Scientist: The target is a phage Holliday junction resolvase: MKKRIEIFYLENDKNLGNPKGSSRPRFSGGGHTYMPAPYVKHKKFVAEQLPDLMIDKPIRLTIEFYFKPSKSWPKHKKESHIGQPHSIKPDIDNLLKTILDAGNNKLWTDDVLISEIRTFKKWDSVARTVLIIEELNNDEQDV

The starting nanobody, numbered sequentially along its chain: QVQLVESGGGLVQPGRSLRLSCAASGYDVSLSNSAWYRQAPGKQRELVASIIKNGDTVYADSVKGRFTISRDNGKNTVYLQMNSLKPEDTAVYYCNVGYFDYWGQGTQVTVSS

A model of the two together, with the target as the first chain:
Amino acid sequence: MKKRIEIFYLENDKNLGNPKGSSRPRFSGGGHTYMPAPYVKHKKFVAEQLPDLMIDKPIRLTIEFYFKPSKSWPKHKKESHIGQPHSIKPDIDNLLKTILDAGNNKLWTDDVLISEIRTFKKWDSVARTVLIIEELNNDEQDV
Amino acid sequence: QVQLVESGGGLVQPGRSLRLSCAASGYDVSLSNSAWYRQAPGKQRELVASIIKNGDTVYADSVKGRFTISRDNGKNTVYLQMNSLKPEDTAVYYCNVGYFDYWGQGTQVTVSS
């Protein structure tokens, strides 16, 4: 049976208002790396919305990213974009990284279990990320 | 087994109010996000309102200030209070709760003079 999870965003915070891509690590003094605070805040906010499923079997993952148009856009521009492909930053691979990191050790025990990914990004009137998770069953044997 | 039952729809005049209910069984609504969607004839299903596990709410711009989503954990029910209804709100309303990929039959809301 498929599991469907919706992650919602809060438009009153620029770091929590739309799906966010993973940032590049930065270097501190002493040779350590760290992630920028806006990304860490965003990833924590996403992870807190996820159920503790801890799936330990191979999965097919579908990820739908929905972006809300900027408040600063004219009304006609906003309306014309709804339902259309989202073709600006952030890049979809960075968006995936955020979700895979947030889901690791929460939705699944290890992201190595993700055998198949389908994903898109689109404009919509409400920003959200929809995860559809299907466990892949290898135990059925014919004849 | 998880079951979702939407209710509270009806035929009303513009400017009136309705309260939709989504009663869940087999799953505790406080453990996940919940949302109301709607679908008008010939249109795609669209998100109307959501309530996050932590209690924060999100609304489509077309319903902000008129609709309020809420959750009663004691009754295991998610509500949509719809005030100042407009003909454009005419649709079948569906709830989604938890992480289960299925939709009920929905509840019809018709706003017409």

Colleague: All structures and binding outcomes here are computational estimates, and none has been measured.

Scientist: Is Val29Ile + Asp56Glu good or bad for binding?

Colleague: Neither, by prediction, so the starting design remains the parent. Position 29 in CDR1 has no lasting contact with the target either way. In CDR2, glutamate rests against the target's Leu10 just as aspartate does, and its extra length adds no partner.

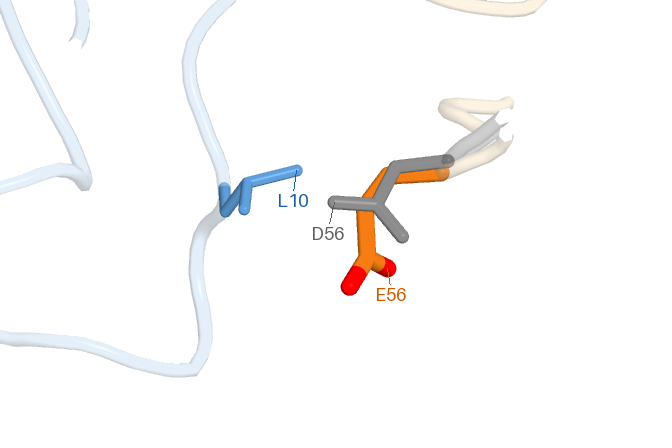
Asp56Glu beside the target's Leu10, with the old side chain gray, the new one orange and target residues blue. Dashes in these pictures mark polar contacts in a single prediction; a bond that most other predictions lack is treated as absent in the text.

Scientist: How would you classify Ala35Gly + Tyr99Ser?

Colleague: As affinity-reducing, in the model. Tyr99 in CDR3 lies against the target's Lys3, Pro51 and Leu53, and forms a backbone-to-backbone hydrogen bond with its Arg4. Serine keeps only the Pro51 contact. In CDR1, glycine gives up Ala35's faint touch on the target's Glu6 and Phe8. Losing the ring probably matters, though both edits remove contact.

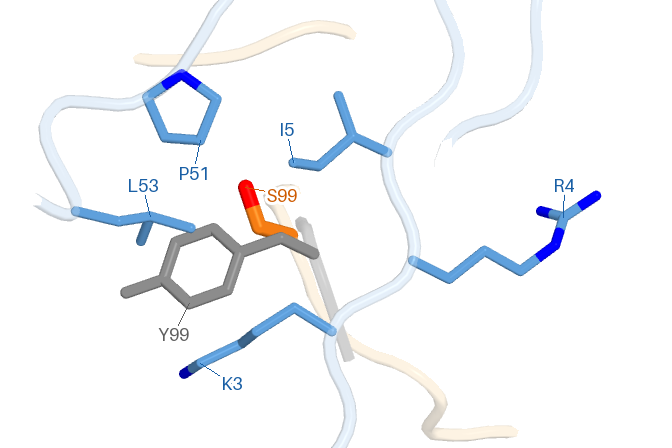
Tyr99Ser with the target's Lys3, Arg4, Pro51 and Leu53.

Scientist: Suppose I say Ser50Arg + Phe100Trp impairs recognition. True?

Colleague: True, and severely, according to the prediction. In the parent, Ser50 in CDR2 sits against the target's Phe8, while Phe100 in CDR3 just grazes its Arg4. The mutant has no reliable binding pose. Both side chains grow, so crowding is plausible.

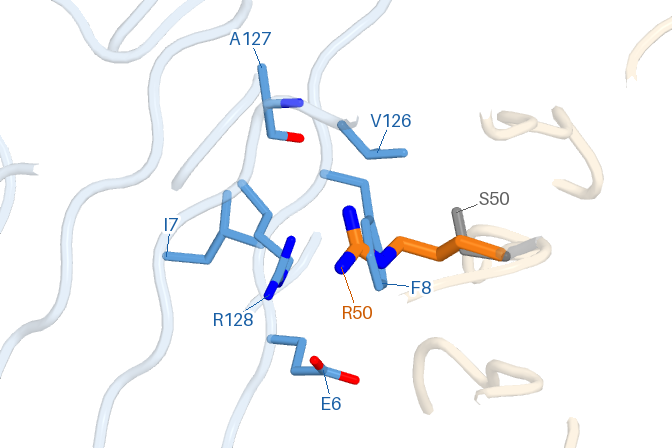
Ser50Arg laid onto the parent's pose, near the target's Glu6, Phe8, Val126 and Arg128.

Scientist: Can Asn33Val + Tyr99Trp out-bind the parent?

Colleague: No, it is predicted to fall far short, with no dependable placement on the target. Asn33 in CDR1 hydrogen-bonds to the target's Glu6 backbone and Gln49, and leans on its Phe8. Valine's side chain cannot form those bonds, and tryptophan puts a larger ring in Tyr99's place. Either could be responsible.

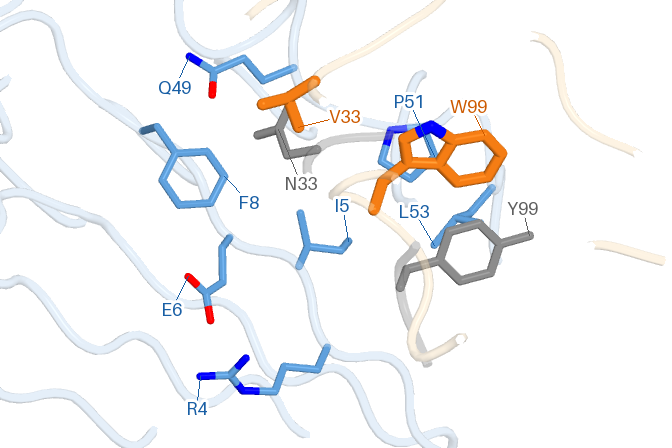
Asn33Val + Tyr99Trp with the target's Arg4, Glu6, Phe8, Gln49 and Pro51.

Scientist: What is the net effect of Ser50Pro?

Colleague: A predicted gain in binding, and this mutant becomes the parent. Both residues sit against the target's Phe8, so the contacts alone don't explain it. Proline's compact, nonpolar ring may suit an aromatic neighbour better than a hydroxyl does, or it may steady the start of CDR2.

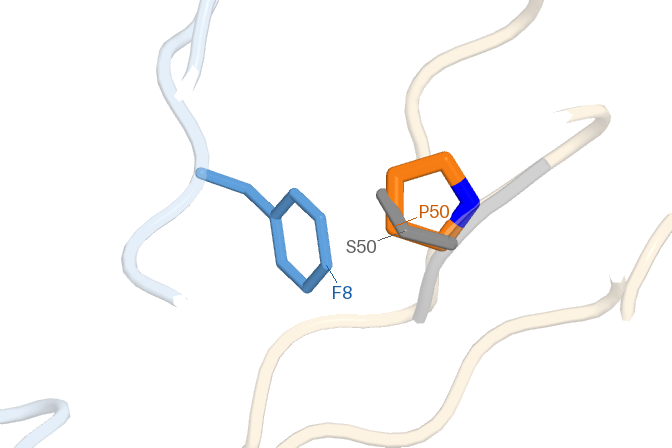
Ser50Pro beside the target's Phe8.

Scientist: Is Asn33Leu worth pursuing?

Colleague: No, it is expected to bind far worse, and no convincing pose emerges. Leucine is close to asparagine in size but lacks the amide that bonds to the target's Glu6 backbone and Gln49. This edit stands alone, which suggests that filling the space is not enough.

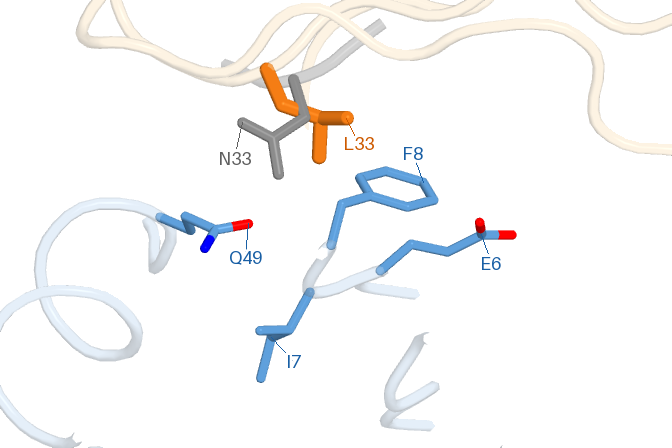
Asn33Leu with the target's Glu6, Phe8 and Gln49.

Scientist: And Asn33Tyr, good or bad?

Colleague: Very bad for predicted binding. Tyrosine lies against the target's Glu6 and Phe8 but makes neither of asparagine's hydrogen bonds. The binder's Lys53 also loses its bond to the target's Glu48 backbone, so the bulky ring may disturb neighbouring CDR2.

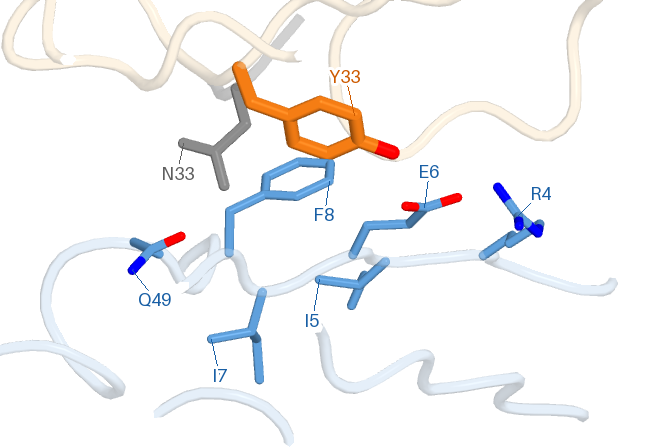
Asn33Tyr with the target's Glu6, Ile7, Phe8 and Gln49.

Scientist: Does Pro50Phe enhance affinity, reduce it or leave it alone?

Colleague: It sharply reduces the computed affinity. Phenylalanine keeps the contact with the target's Phe8 and even reaches its Val126, so lost contacts at this position aren't the explanation. I infer that the space suits something smaller.

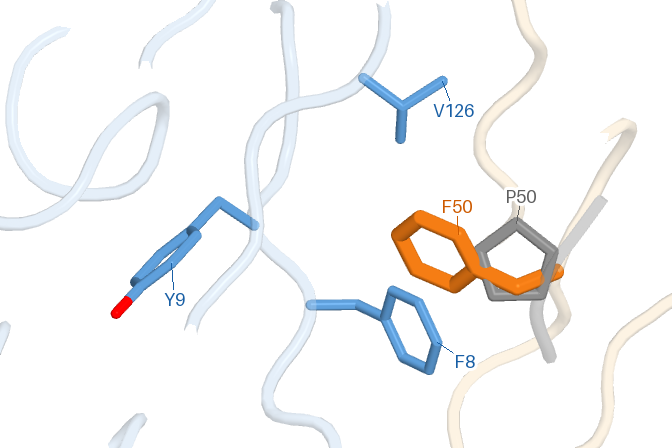
Pro50Phe with the target's Phe8, Tyr9 and Val126.

Scientist: Would it be true to say that Asn33Asp + Ser34Thr impairs recognition?

Colleague: Yes, the model has it badly impaired. Aspartate still touches the target's Phe8 and Gln49, but both hydrogen bonds disappear. It has asparagine's shape without the donor group, and brings a negative charge near the target's Glu6. Next door in CDR1, threonine loses Ser34's light touch on that Phe8 and may share the blame.

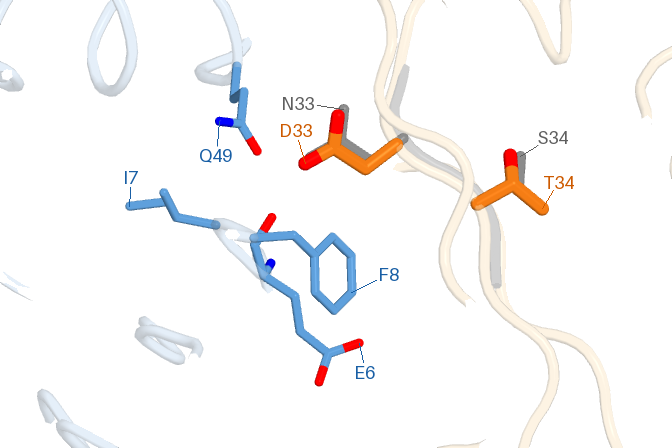
Asn33Asp + Ser34Thr with the target's Glu6, Phe8 and Gln49.

Scientist: Can Asp56Gln beat the parent?

Colleague: No, the prediction is about a tie, so the parent keeps Asp56. Glutamine rests on the target's Leu10, as aspartate and glutamate do. That nonpolar contact apparently doesn't depend on a negative charge.

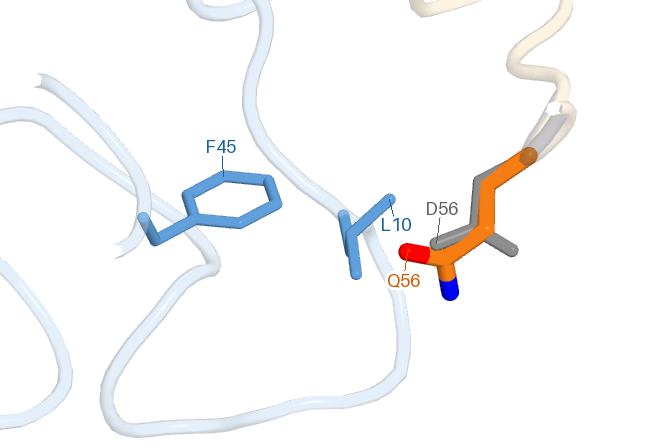
Asp56Gln with the target's Leu10 and Phe45.

Scientist: What does Ile52Tyr + Tyr59Met do to binding overall?

Colleague: It gives a large predicted loss. Ile52 in CDR2 nestles against the target's Phe8 and Gln49. Tyrosine keeps the first, drops the second and hydrogen-bonds to the target's backbone at Phe8 and Tyr9. But the binder's Lys53 loses its bond to Glu48, and its Asp56 leaves Leu10, so the new bonds may come at the price of a displaced loop. Position 59 only brushes the target's Glu11 either way.

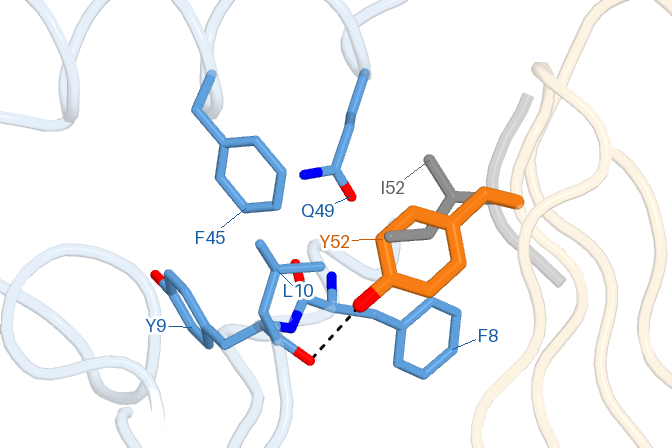
Ile52Tyr with the target's Phe8, Tyr9, Leu10 and Gln49.

Scientist: Is there a case for pursuing Asn33Arg + Asp101Asn?

Colleague: No, modelled binding is much weaker, with no trustworthy pose. Arginine can donate hydrogen bonds but is probably too long for asparagine's place. In CDR3, the other edit neutralizes Asp101, which lies against the target's positively charged Arg4. Their effects can't be separated.

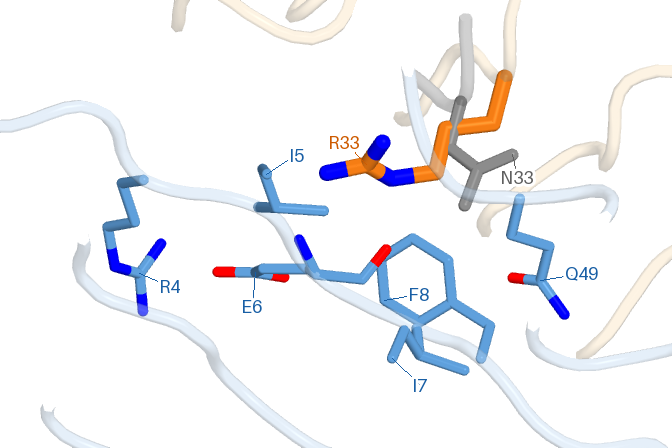
Asn33Arg with the target's Arg4, Glu6, Phe8 and Gln49.

Scientist: Good or bad for binding: Val58Tyr + Gly98Asp?

Colleague: Predicted to be very bad, and the mutant can't be placed with confidence. In the parent, Val58 in CDR2 skims the target's Tyr9, Leu10, Glu11 and Val126, and Gly98 in CDR3 skims its Arg4. Tyrosine may not fit, or CDR3 may need glycine's flexibility.

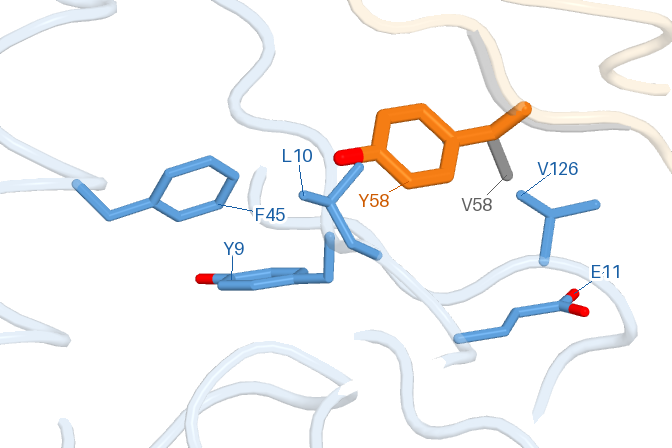
Val58Tyr laid onto the parent's pose, near the target's Tyr9, Leu10, Glu11 and Val126.

Scientist: Which class does Tyr99Arg + Phe100Met fall into?

Colleague: Affinity-reducing, as computed. Arginine preserves the backbone bond to the target's Arg4 but loses tyrosine's packing against Lys3, Pro51 and Leu53. Methionine merely grazes the target's Lys2 and Arg4. As in the mutant with Ser99, the missing ring is a likely cause, though not an isolated one.

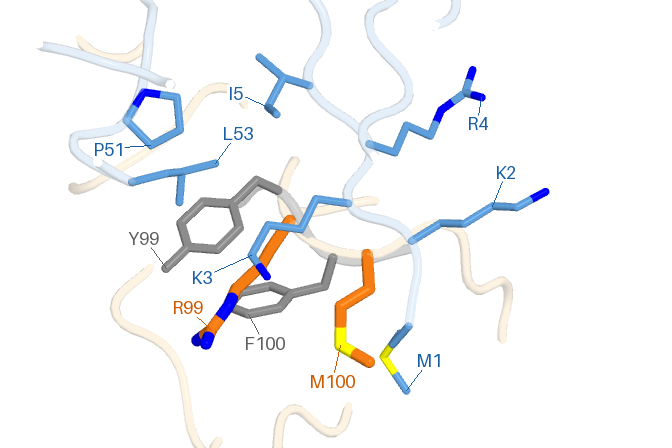
Tyr99Arg + Phe100Met with the target's Lys2, Lys3, Arg4, Pro51 and Leu53.

Scientist: True or false: Pro50Leu + Asn96Ser impairs recognition?

Colleague: True, the predicted loss is large, and no credible pose remains. Leucine is bulkier than the proline against the target's Phe8, which fits the trouble seen with arginine and phenylalanine there. Serine also shortens Asn96 in CDR3, which lightly touches the target's Arg4 and Glu6, so that could contribute.

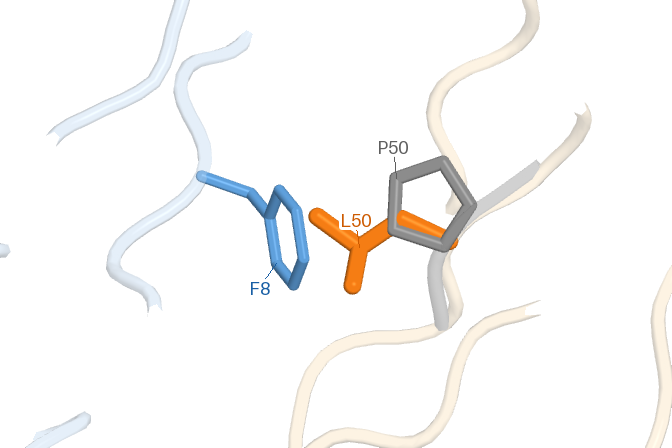
Pro50Leu laid onto the parent's pose, beside the target's Phe8.

Scientist: Can Phe100Glu + Asp101Pro out-bind the parent?

Colleague: Yes, by prediction, and both edits carry forward. Position 101 trades contact with the target's Arg4 for its Lys2, position 100 still only grazes Arg4, and the binder's Tyr99 loses contact with the target's Leu53. Those changes don't readily explain a gain. Proline may stiffen CDR3, and glutamate may suit this positively charged stretch, although it forms no salt bridge.

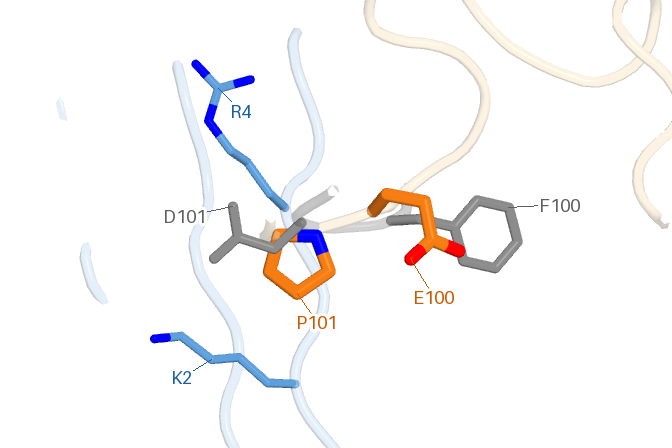
Phe100Glu + Asp101Pro with the target's Lys2 and Arg4.

Scientist: What is the net effect of Asn96Thr + Tyr102Asp?

Colleague: A computed gain, making this the new parent. Where asparagine hardly reaches the target's Glu6, threonine packs against it and forms a hydrogen bond, as suits a short, branched residue with a hydroxyl. The binder's Ala35 also settles against the target's Phe8, and its Val58 against Glu11. Position 102 in CDR3 has no stable contact before or after, so threonine is the likelier contributor, though it isn't tested alone.

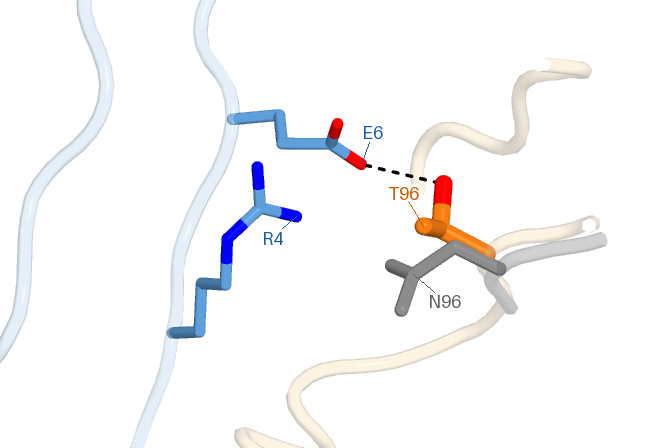
Asn96Thr with the target's Arg4 and Glu6.

Scientist: Is Asn33Gln + Ser34Ala worth taking further?

Colleague: No, it is expected to bind worse. Glutamine keeps the bond to the target's Glu6 backbone and the Phe8 contact, but touches Gln49 without bonding. Position 34 still just brushes Phe8. Elsewhere, the binder's Ile52 gains contact with Leu10 and its Tyr99 bonds to the Gln49 backbone, while its Ala35, Thr96 and Tyr99 lose packing on Phe8, Glu6 and Lys3, respectively. The longer amide may shift the fit.

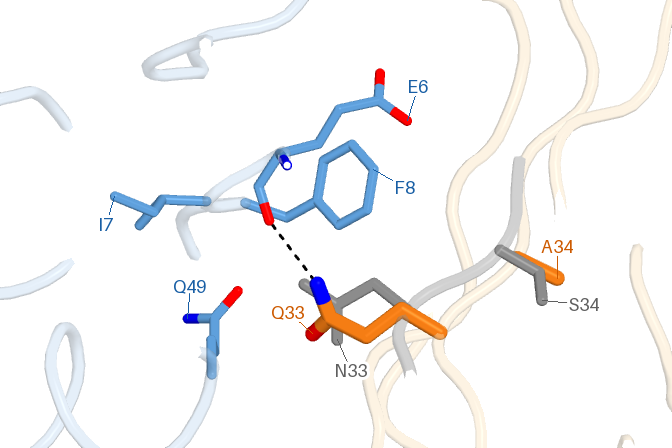
Asn33Gln + Ser34Ala with the target's Glu6, Phe8 and Gln49.

Scientist: Which design is best overall?

Colleague: The one carrying Ser50Pro + Asn96Thr + Phe100Glu + Asp101Pro + Tyr102Asp. It has a confidently modelled interface and is predicted to bind far better than the start.

Its sequence is: QVQLVESGGGLVQPGRSLRLSCAASGYDVSLSNSAWYRQAPGKQRELVAPIIKNGDTVYADSVKGRFTISRDNGKNTVYLQMNSLKPEDTAVYYCTVGYEPDWGQGTQVTVSS

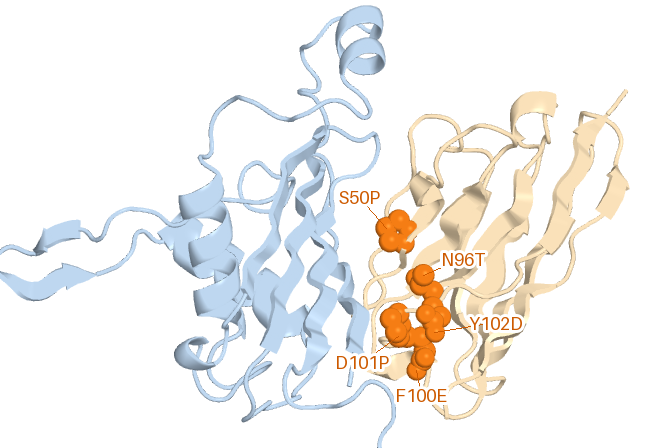
The final complex, with the target pale blue, the binder pale orange and side chains that differ from the start as orange spheres.

Scientist: So what does this target want from a binder?

Colleague: The predictions favor a close fit along its stretch from Lys2 to Glu11. Its Phe8 is surrounded by the binder's Asn33, Ala35, Leu47, Pro50 and Ile52, and its Glu6 takes hydrogen bonds from Asn33, Tyr37 and Thr96. On the binder, they favor asparagine's short amide at 33, compact proline at 50, threonine at 96 and tyrosine at 99, with Glu100 and Pro101 as a pair. Position 56 tolerates aspartate, glutamate or glutamine.

The framework contributes too, though no edit tests it: Tyr37 and Trp103 meet the target's Arg4, while Asp61 and Lys64 form salt bridges with its Lys68 and Glu11, respectively.

The predictions argue against replacing Asn33, putting large side chains at 50 or giving up Tyr99, and, less certainly, against adding bulk at 52 or 58. An extra contact is no help if it unsettles the fit around it.